Client: A proline at the start of a helix marks this site on the target, the gamma-glutamylcyclotransferase AIG2-like domain-containing protein from Imperialibacter. The design is an 82-residue minibinder.

Target sequence: MKKSDLIFVYGTLMSGFEGPCAVFLRKNASLLGEASCSGYLYRVSWYPGLVLSPEALAFGELYKIKESSEVTFWATLDEYEGVDPMLLVGDEYIRQQIDVRMDSKMLTAWTYLFTGPKKGKPIAGGRFYPDKSAL

Starting binder: MKRITFTPQAKRDIAAEMGRKYGVSETASNVTMDAAVDANRDGRSVEFQVNMALGEFLHRRYTPEEIDEVTADFVRLVEAAQ

The predicted pose of the binder on its target:
Amino acid sequence: MKKSDLIFVYGTLMSGFEGPCAVFLRKNASLLGEASCSGYLYRVSWYPGLVLSPEALAFGELYKIKESSEVTFWATLDEYEGVDPMLLVGDEYIRQQIDVRMDSKMLTAWTYLFTGPKKGKPIAGGRFYPDKSAL
Amino acid sequence: MKRITFTPQAKRDIAAEMGRKYGVSETASNVTMDAAVDANRDGRSVEFQVNMALGEFLHRRYTPEEIDEVTADFVRLVEAAQ
Repeated sequence: MKKSDLIFVYGTLMSGFEGPCAVFLRKNASLLGEASCSGYLYRVSWYPGLVLSPEALAFGELYKIKESSEVTFWATLDEYEGVDPMLLVGDEYIRQQIDVRMDSKMLTAWTYLFTGPKKGKPIAGGRFYPDKSAL
Repeated sequence: MKRITFTPQAKRDIAAEMGRKYGVSETASNVTMDAAVDANRDGRSVEFQVNMALGEFLHRRYTPEEIDEVTADFVRLVEAAQ
């Protein structure tokens, strides 16, 4: 099969977040565990953006999408991320398959890659946290 | 304490009204109604959770003040459907 049923999330959709769309994700996908990919995380606004690079690691979570939910899952997340569901492109993000590492395995997963202007330094340590003022 | 629930027709009617008045998608309306149900079940503020849900989908198109107005209207529709 050429299209993955996995999604890698590294920002406000992770399990530590309580926003309604993060809740939606947890109802419609199963958390597999922590994962990483080769890239940087940048602060876009109250949410981060992933930019691929061999120079750094970005950490997040890998989810397996429930088959019964697949159409609604992508419609919801693409809208949340501002991505056109036909073109997989939006003003700030594109949706694309990438290689992620979970434990000792390399897996292919969908993710949202940031395509806007990079502002400031990458997030140190490649991890985005729910309450950055408390960290 | 009364639980918030929706019939399939009520969901469709609320989504249609929100789409007509504010351009809120059916998908966004459904996530928002689920947020209301969950908040009510868990003893959390329904209005706050509806506002958060609408904000997640509308923040690129509406100001926070406009989202507050959409929230008030959404909550009124939820209450009327009970």

Consultant: That proline is the target's P20. Every structure and binding outcome we discuss comes from prediction, not measurement.

Client: Each trial changes the running best, initially the starting binder. First is E56K+R60K. Binder E56 lies against target G19, P20 and Y80 and hydrogen-bonds to C21's backbone. Binder R60 hydrogen-bonds to target Y80's backbone and forms a salt bridge with E92. Does the variant outperform the running best?

Consultant: No, it is predicted to underperform badly, with no reliable placement on the target. Lysine reverses the charge at 56 and lacks arginine's broad hydrogen-bonding head at 60. Either could matter.

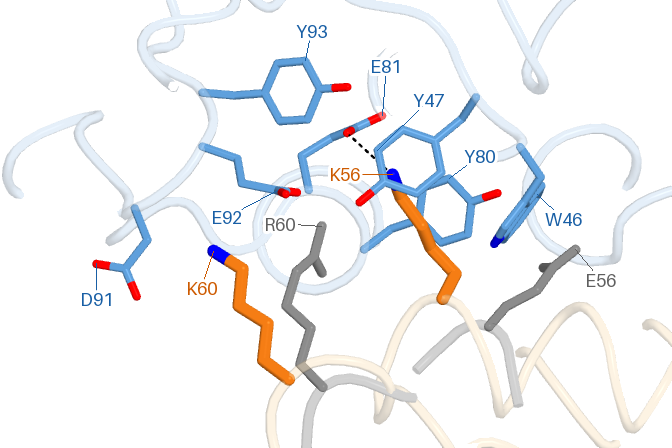
E56K+R60K near target Y80 and E92, with old side chains gray, new ones orange and target residues blue. Only one of the repeated predictions is pictured each time, with dashes for its possible hydrogen bonds; the discussion ignores those that don't recur across predictions.

Client: E56M+F57H+R60M changes that pair and binder F57, which rests against target T76, E79 and Y80. Is binding up, down or flat?

Consultant: Sharply down in the prediction, and the docking is uncertain. Methionines cannot reproduce those polar bonds, and histidine is more polar than phenylalanine, but the effects are inseparable here.

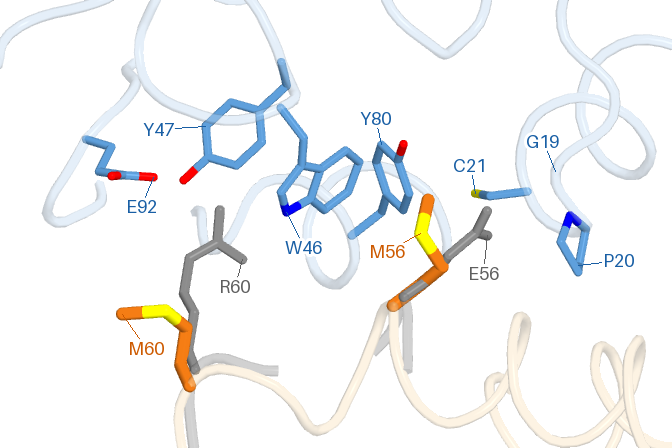
E56M+R60M overlaid on the earlier pose, near target C21, Y80 and E92.

Client: S25G+F57S replaces that same ring and binder S25, a loop residue hydrogen-bonded to target E79. How would you categorise it?

Consultant: Strongly affinity-reducing, as modelled. No trustworthy complex emerges, perhaps because both a hydroxyl and a large hydrophobic surface disappear.

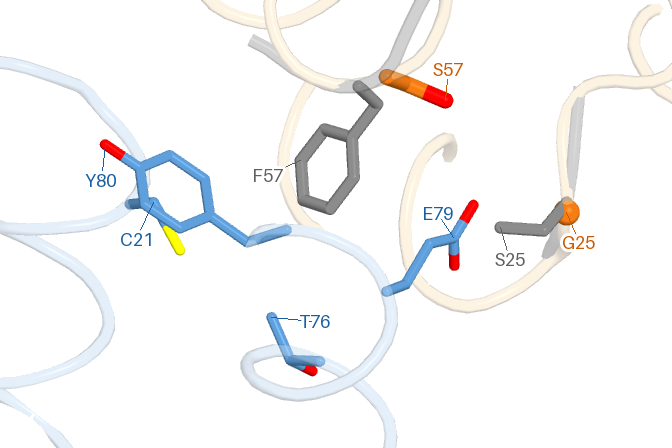
F57S+S25G overlaid on the earlier pose, near target T76, E79 and Y80.

Client: Binder D34 grazes target K27, and binder H59 leans on target W46. With D34W+H59F, would the complex be more or less stable?

Consultant: Much less stable, the prediction says, with no settled arrangement. Tryptophan may crowd the site, or histidine's polarity may matter; this trial cannot tell.

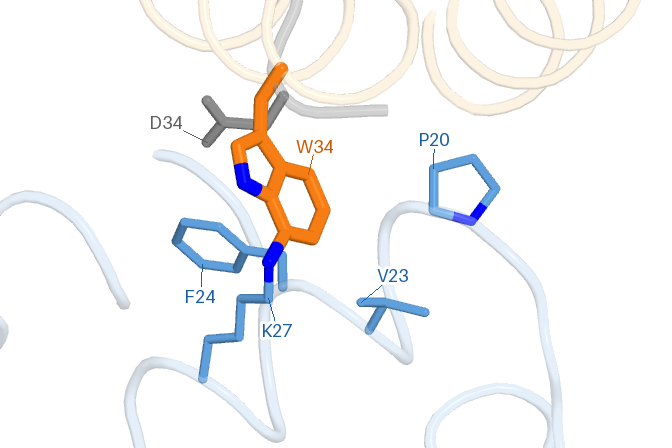
D34W near target P20, V23, F24 and K27.

Client: The binder's own G19, in helix 1, has no lasting target contact. Does G19R beat the running best?

Consultant: No, they are predicted to perform alike. Arginine finds no steady partner either, which probably explains the tolerance. The glycine stays.

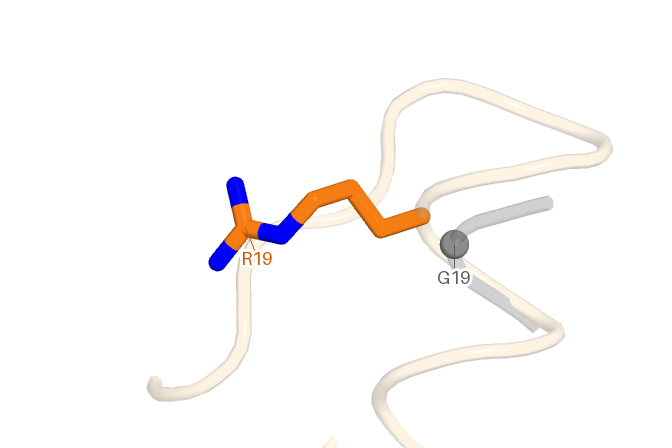
Binder G19R, with no target residue close enough to draw.

Client: In A28E+A53I+R60M, binder A28 skims target E79, A53 sits against target P20, and R60 holds target Y80 and E92. Which way does binding move?

Consultant: Far down, by prediction, without a dependable pose. Possible causes are an acid beside target E79, extra bulk against P20 and the missing arginine.

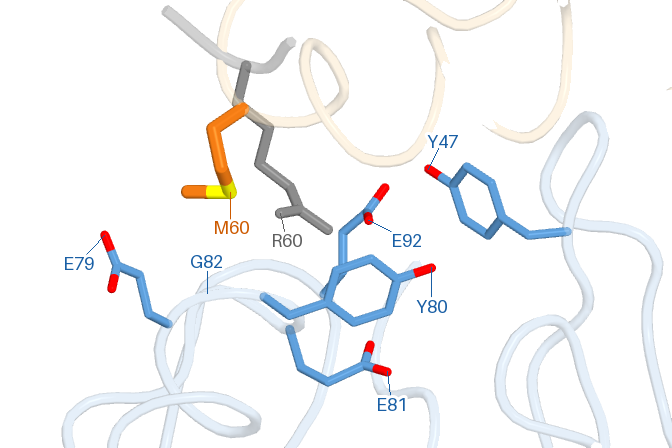
R60M near target Y80, E81 and E92.

Client: F57Y adds just a hydroxyl to the binder ring touching target T76, E79 and Y80. Does it enhance affinity, reduce it or leave it alone?

Consultant: It greatly reduces predicted affinity, leaving the binder's position unclear. I infer a snug, nonpolar fit that suits phenylalanine, with little room or no partner for a hydroxyl.

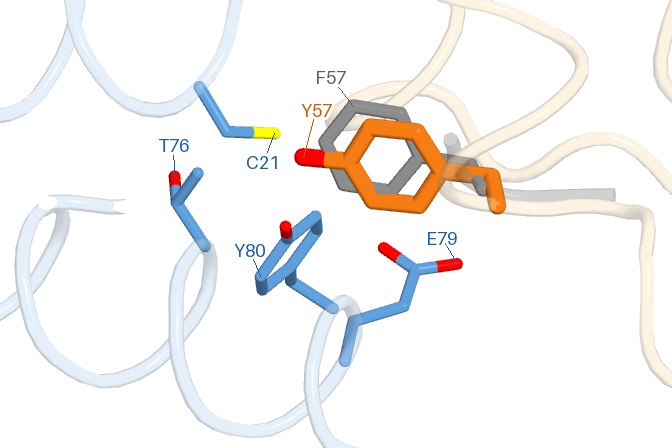
F57Y near target C21, T76, E79 and Y80.

Client: M33F+E79Y changes binder M33 in helix 2 and the binder's own E79 in helix 4. Neither steadily touches the target. What happens to the complex's stability?

Consultant: It is predicted to be more stable, so both changes enter the running best. Neither new ring makes a steady target contact, so the interface doesn't explain it. They might firm up the binder's fold.

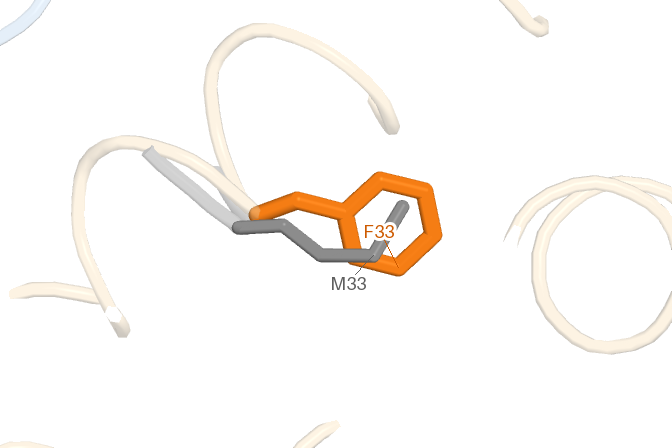
Binder M33F, with no target residue near enough to show.

Client: Now E56M alone, replacing the binder glutamate bonded to target C21's backbone. Does it outperform the running best?

Consultant: No, predicted binding is far weaker, with no credible docking. Target C21 lies in a helix's first turn, where free backbone NH groups and the helix dipole favor an acid. Methionine offers similar length but no charge.

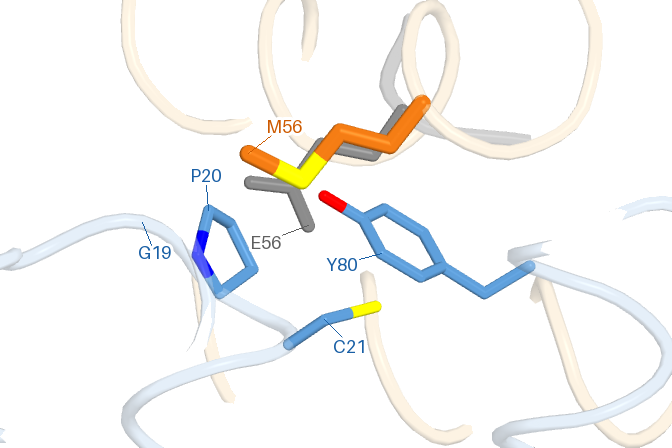
E56M near target G19, P20, C21 and Y80.

Client: S25K+Q49Y+F57L alters binder S25, bonded to target E79; Q49, which brushes target P20; and F57, against target T76, E79 and Y80. Up, down or flat?

Consultant: Steeply down, as computed, and the complex is poorly defined. Leucine may fill the ring's space badly, though either accompanying change could be responsible.

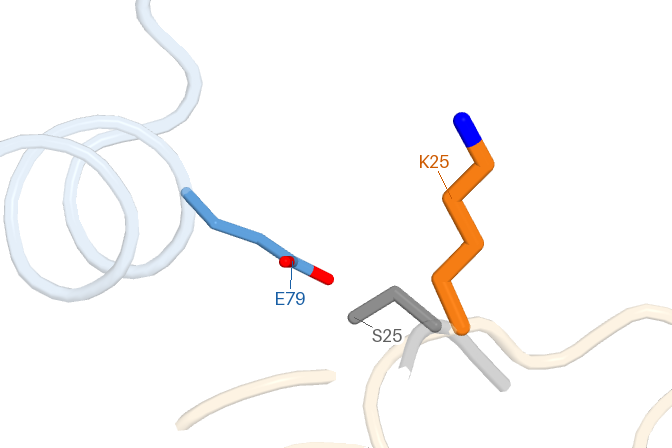
S25K overlaid on the earlier pose, beside target E79.

Client: R60S shortens the binder side chain that reaches target Y80's backbone and E92. What is its category?

Consultant: Strongly affinity-reducing in the prediction. Serine keeps no steady target contact. Binder E56 gains contact with target C21, but binder A35 loses target P20, and binder H59 loses target W46 and Y47. Arginine's reach seems to secure its neighbors too.

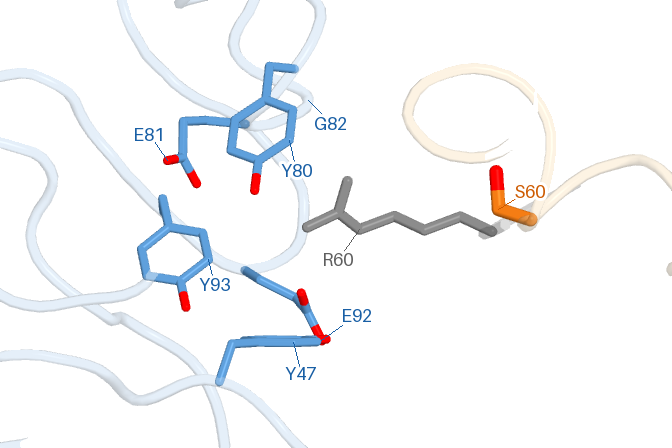
R60S near target Y47, Y80 and E92.

Client: Binder S25 bonds to target E79, A35 touches target P20, and D38 forms a salt bridge with target K27. Would S25K+A35F+D38W make the complex more or less stable?

Consultant: Far less stable, as modelled, with no convincing pose. Large rings may not fit along helix 2, and the acid facing target K27 is gone. No single change can be blamed.

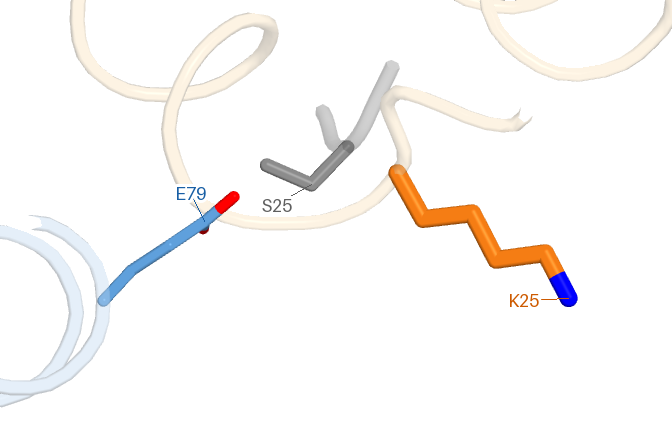
S25K superimposed on the earlier pose, next to target E79.

Client: E56Q swaps acid for amide where the binder meets target G19, P20, C21 and Y80. Does it do better than the running best?

Consultant: No, it is predicted to do much worse. Glutamine still hydrogen-bonds to target C21's backbone and touches C21 and Y80, though no longer G19 or P20. Together with methionine's result, this suggests the negative charge itself matters.

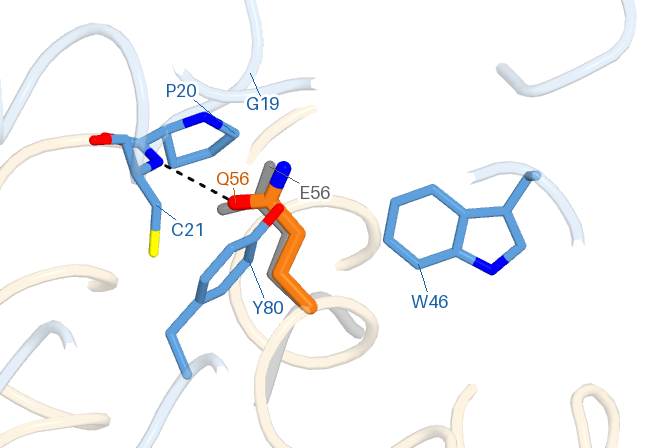
E56Q near target G19, P20, C21 and Y80.

Client: E47R+F48D+E65D changes binder E47 and F48 in helix 3 and E65 in helix 4, none in steady contact with the target. Does binding go up, go down or stay flat?

Consultant: Predicted binding goes up, and all three join the running best. The replacements make no lasting target contacts either, so the cause is unclear and the credit is shared.

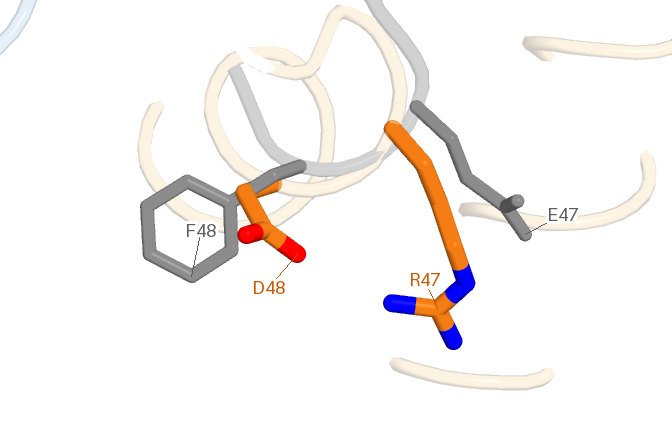
Binder F48D+E47R, with no target residue within drawing range.

Client: Binder R60 now touches target E81 as well as bonding to Y80 and E92. How would you classify R60Y?

Consultant: As heavily affinity-reducing, by prediction. Tyrosine only grazes target E79, Y80 and G82. Binder E56 picks up target P20, but binder H59 again loses target W46 and Y47. Like serine, tyrosine cannot form the salt bridge, so bulk is apparently no substitute.

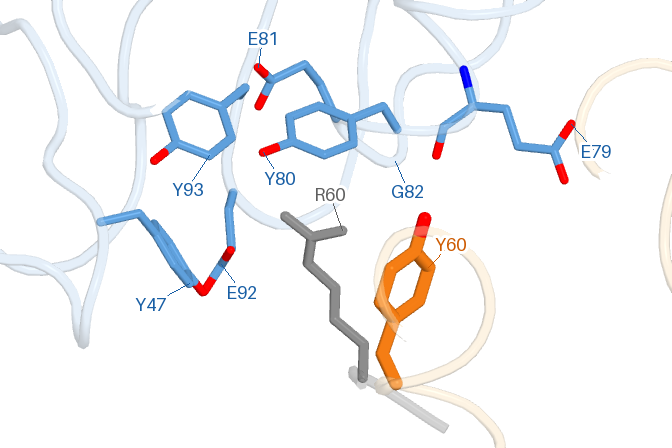
R60Y near target E79, Y80, G82 and E92.

Client: Binder T27, in helix 2, rests on target T76. Would T27P give a more or less stable complex?

Consultant: A more stable one, as computed, and it is carried forward. Proline touches target A75 as well as T76, while binder S25 settles against target E79 and binder V31 regains contact with target F24. Proline often suits a helix's first turn, and may stiffen this end while offering a nonpolar surface.

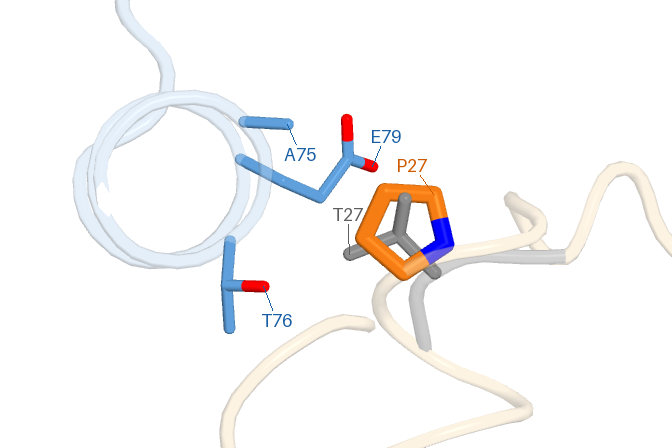
T27P near target A75, T76 and E79.

Client: Binder M52 lies against target P20. Does M52I outperform the running best?

Consultant: No, their predicted binding is about equal. Isoleucine also touches target P20, so either hydrophobic shape seems adequate. Methionine is kept.

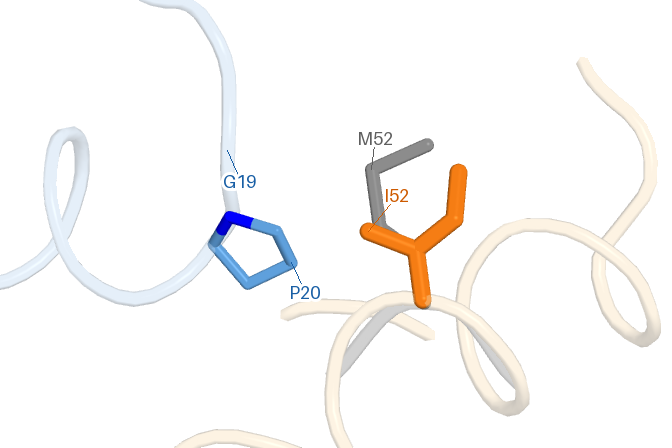
M52I near target G19 and P20.

Client: A53L+E56P+R60Q replaces binder A53, against target P20; E56, bonded to target C21; and R60, bonded to target Y80 and E92. Up, down or flat?

Consultant: Far down in the prediction, with no reliable binding arrangement. Both charges vanish, proline may distort helix 3, and leucine may crowd target P20.

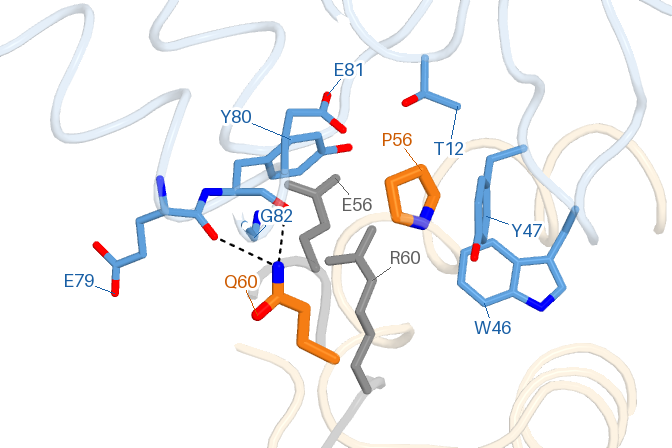
R60Q+E56P near target W46, Y47 and Y80.

Client: Which design is best overall?

Consultant: The one carrying T27P+M33F+E47R+F48D+E65D+E79Y. It is predicted to bind far better than the start, with a confidently modelled interface.

Final binder: MKRITFTPQAKRDIAAEMGRKYGVSEPASNVTFDAAVDANRDGRSVRDQVNMALGEFLHRRYTPDEIDEVTADFVRLVYAAQ

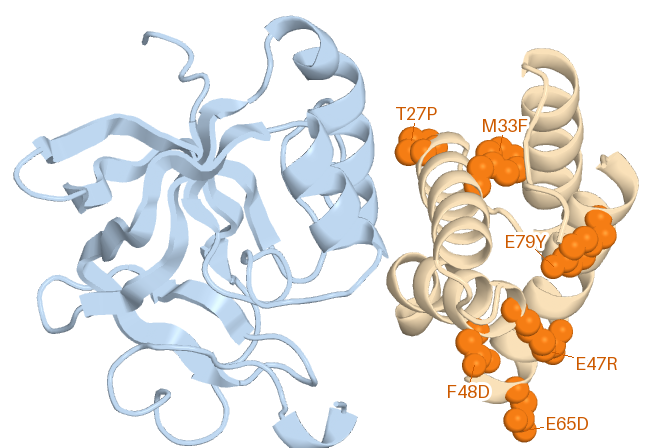
The whole final complex, with the target pale blue, the binder pale orange and side chains that differ from the start as orange spheres.

Client: So what does this target want from a binder?

Consultant: The predictions favor three side chains on binder helix 3: glutamate at 56 for target C21's backbone, phenylalanine at 57 against target T76, E79 and Y80, and arginine at 60 for target Y80's backbone and E92. They also favor proline at binder 27, against target A75 and T76.

Around target P20, the best model has nonpolar binder residues V31, A35, M52 and A53, with isoleucine tolerated at 52. Binder S25 pairs with target E79, D38 with K27, and H59 with W46 and Y47, though none of those three is tested alone. Changes away from the interface can also improve predicted binding.

The predictions argue against removing the charge at binder 56 or 60, or adding even a hydroxyl at 57. Bulky replacements at 34, 35, 38 and 53 also look risky, but that evidence comes only from combined changes.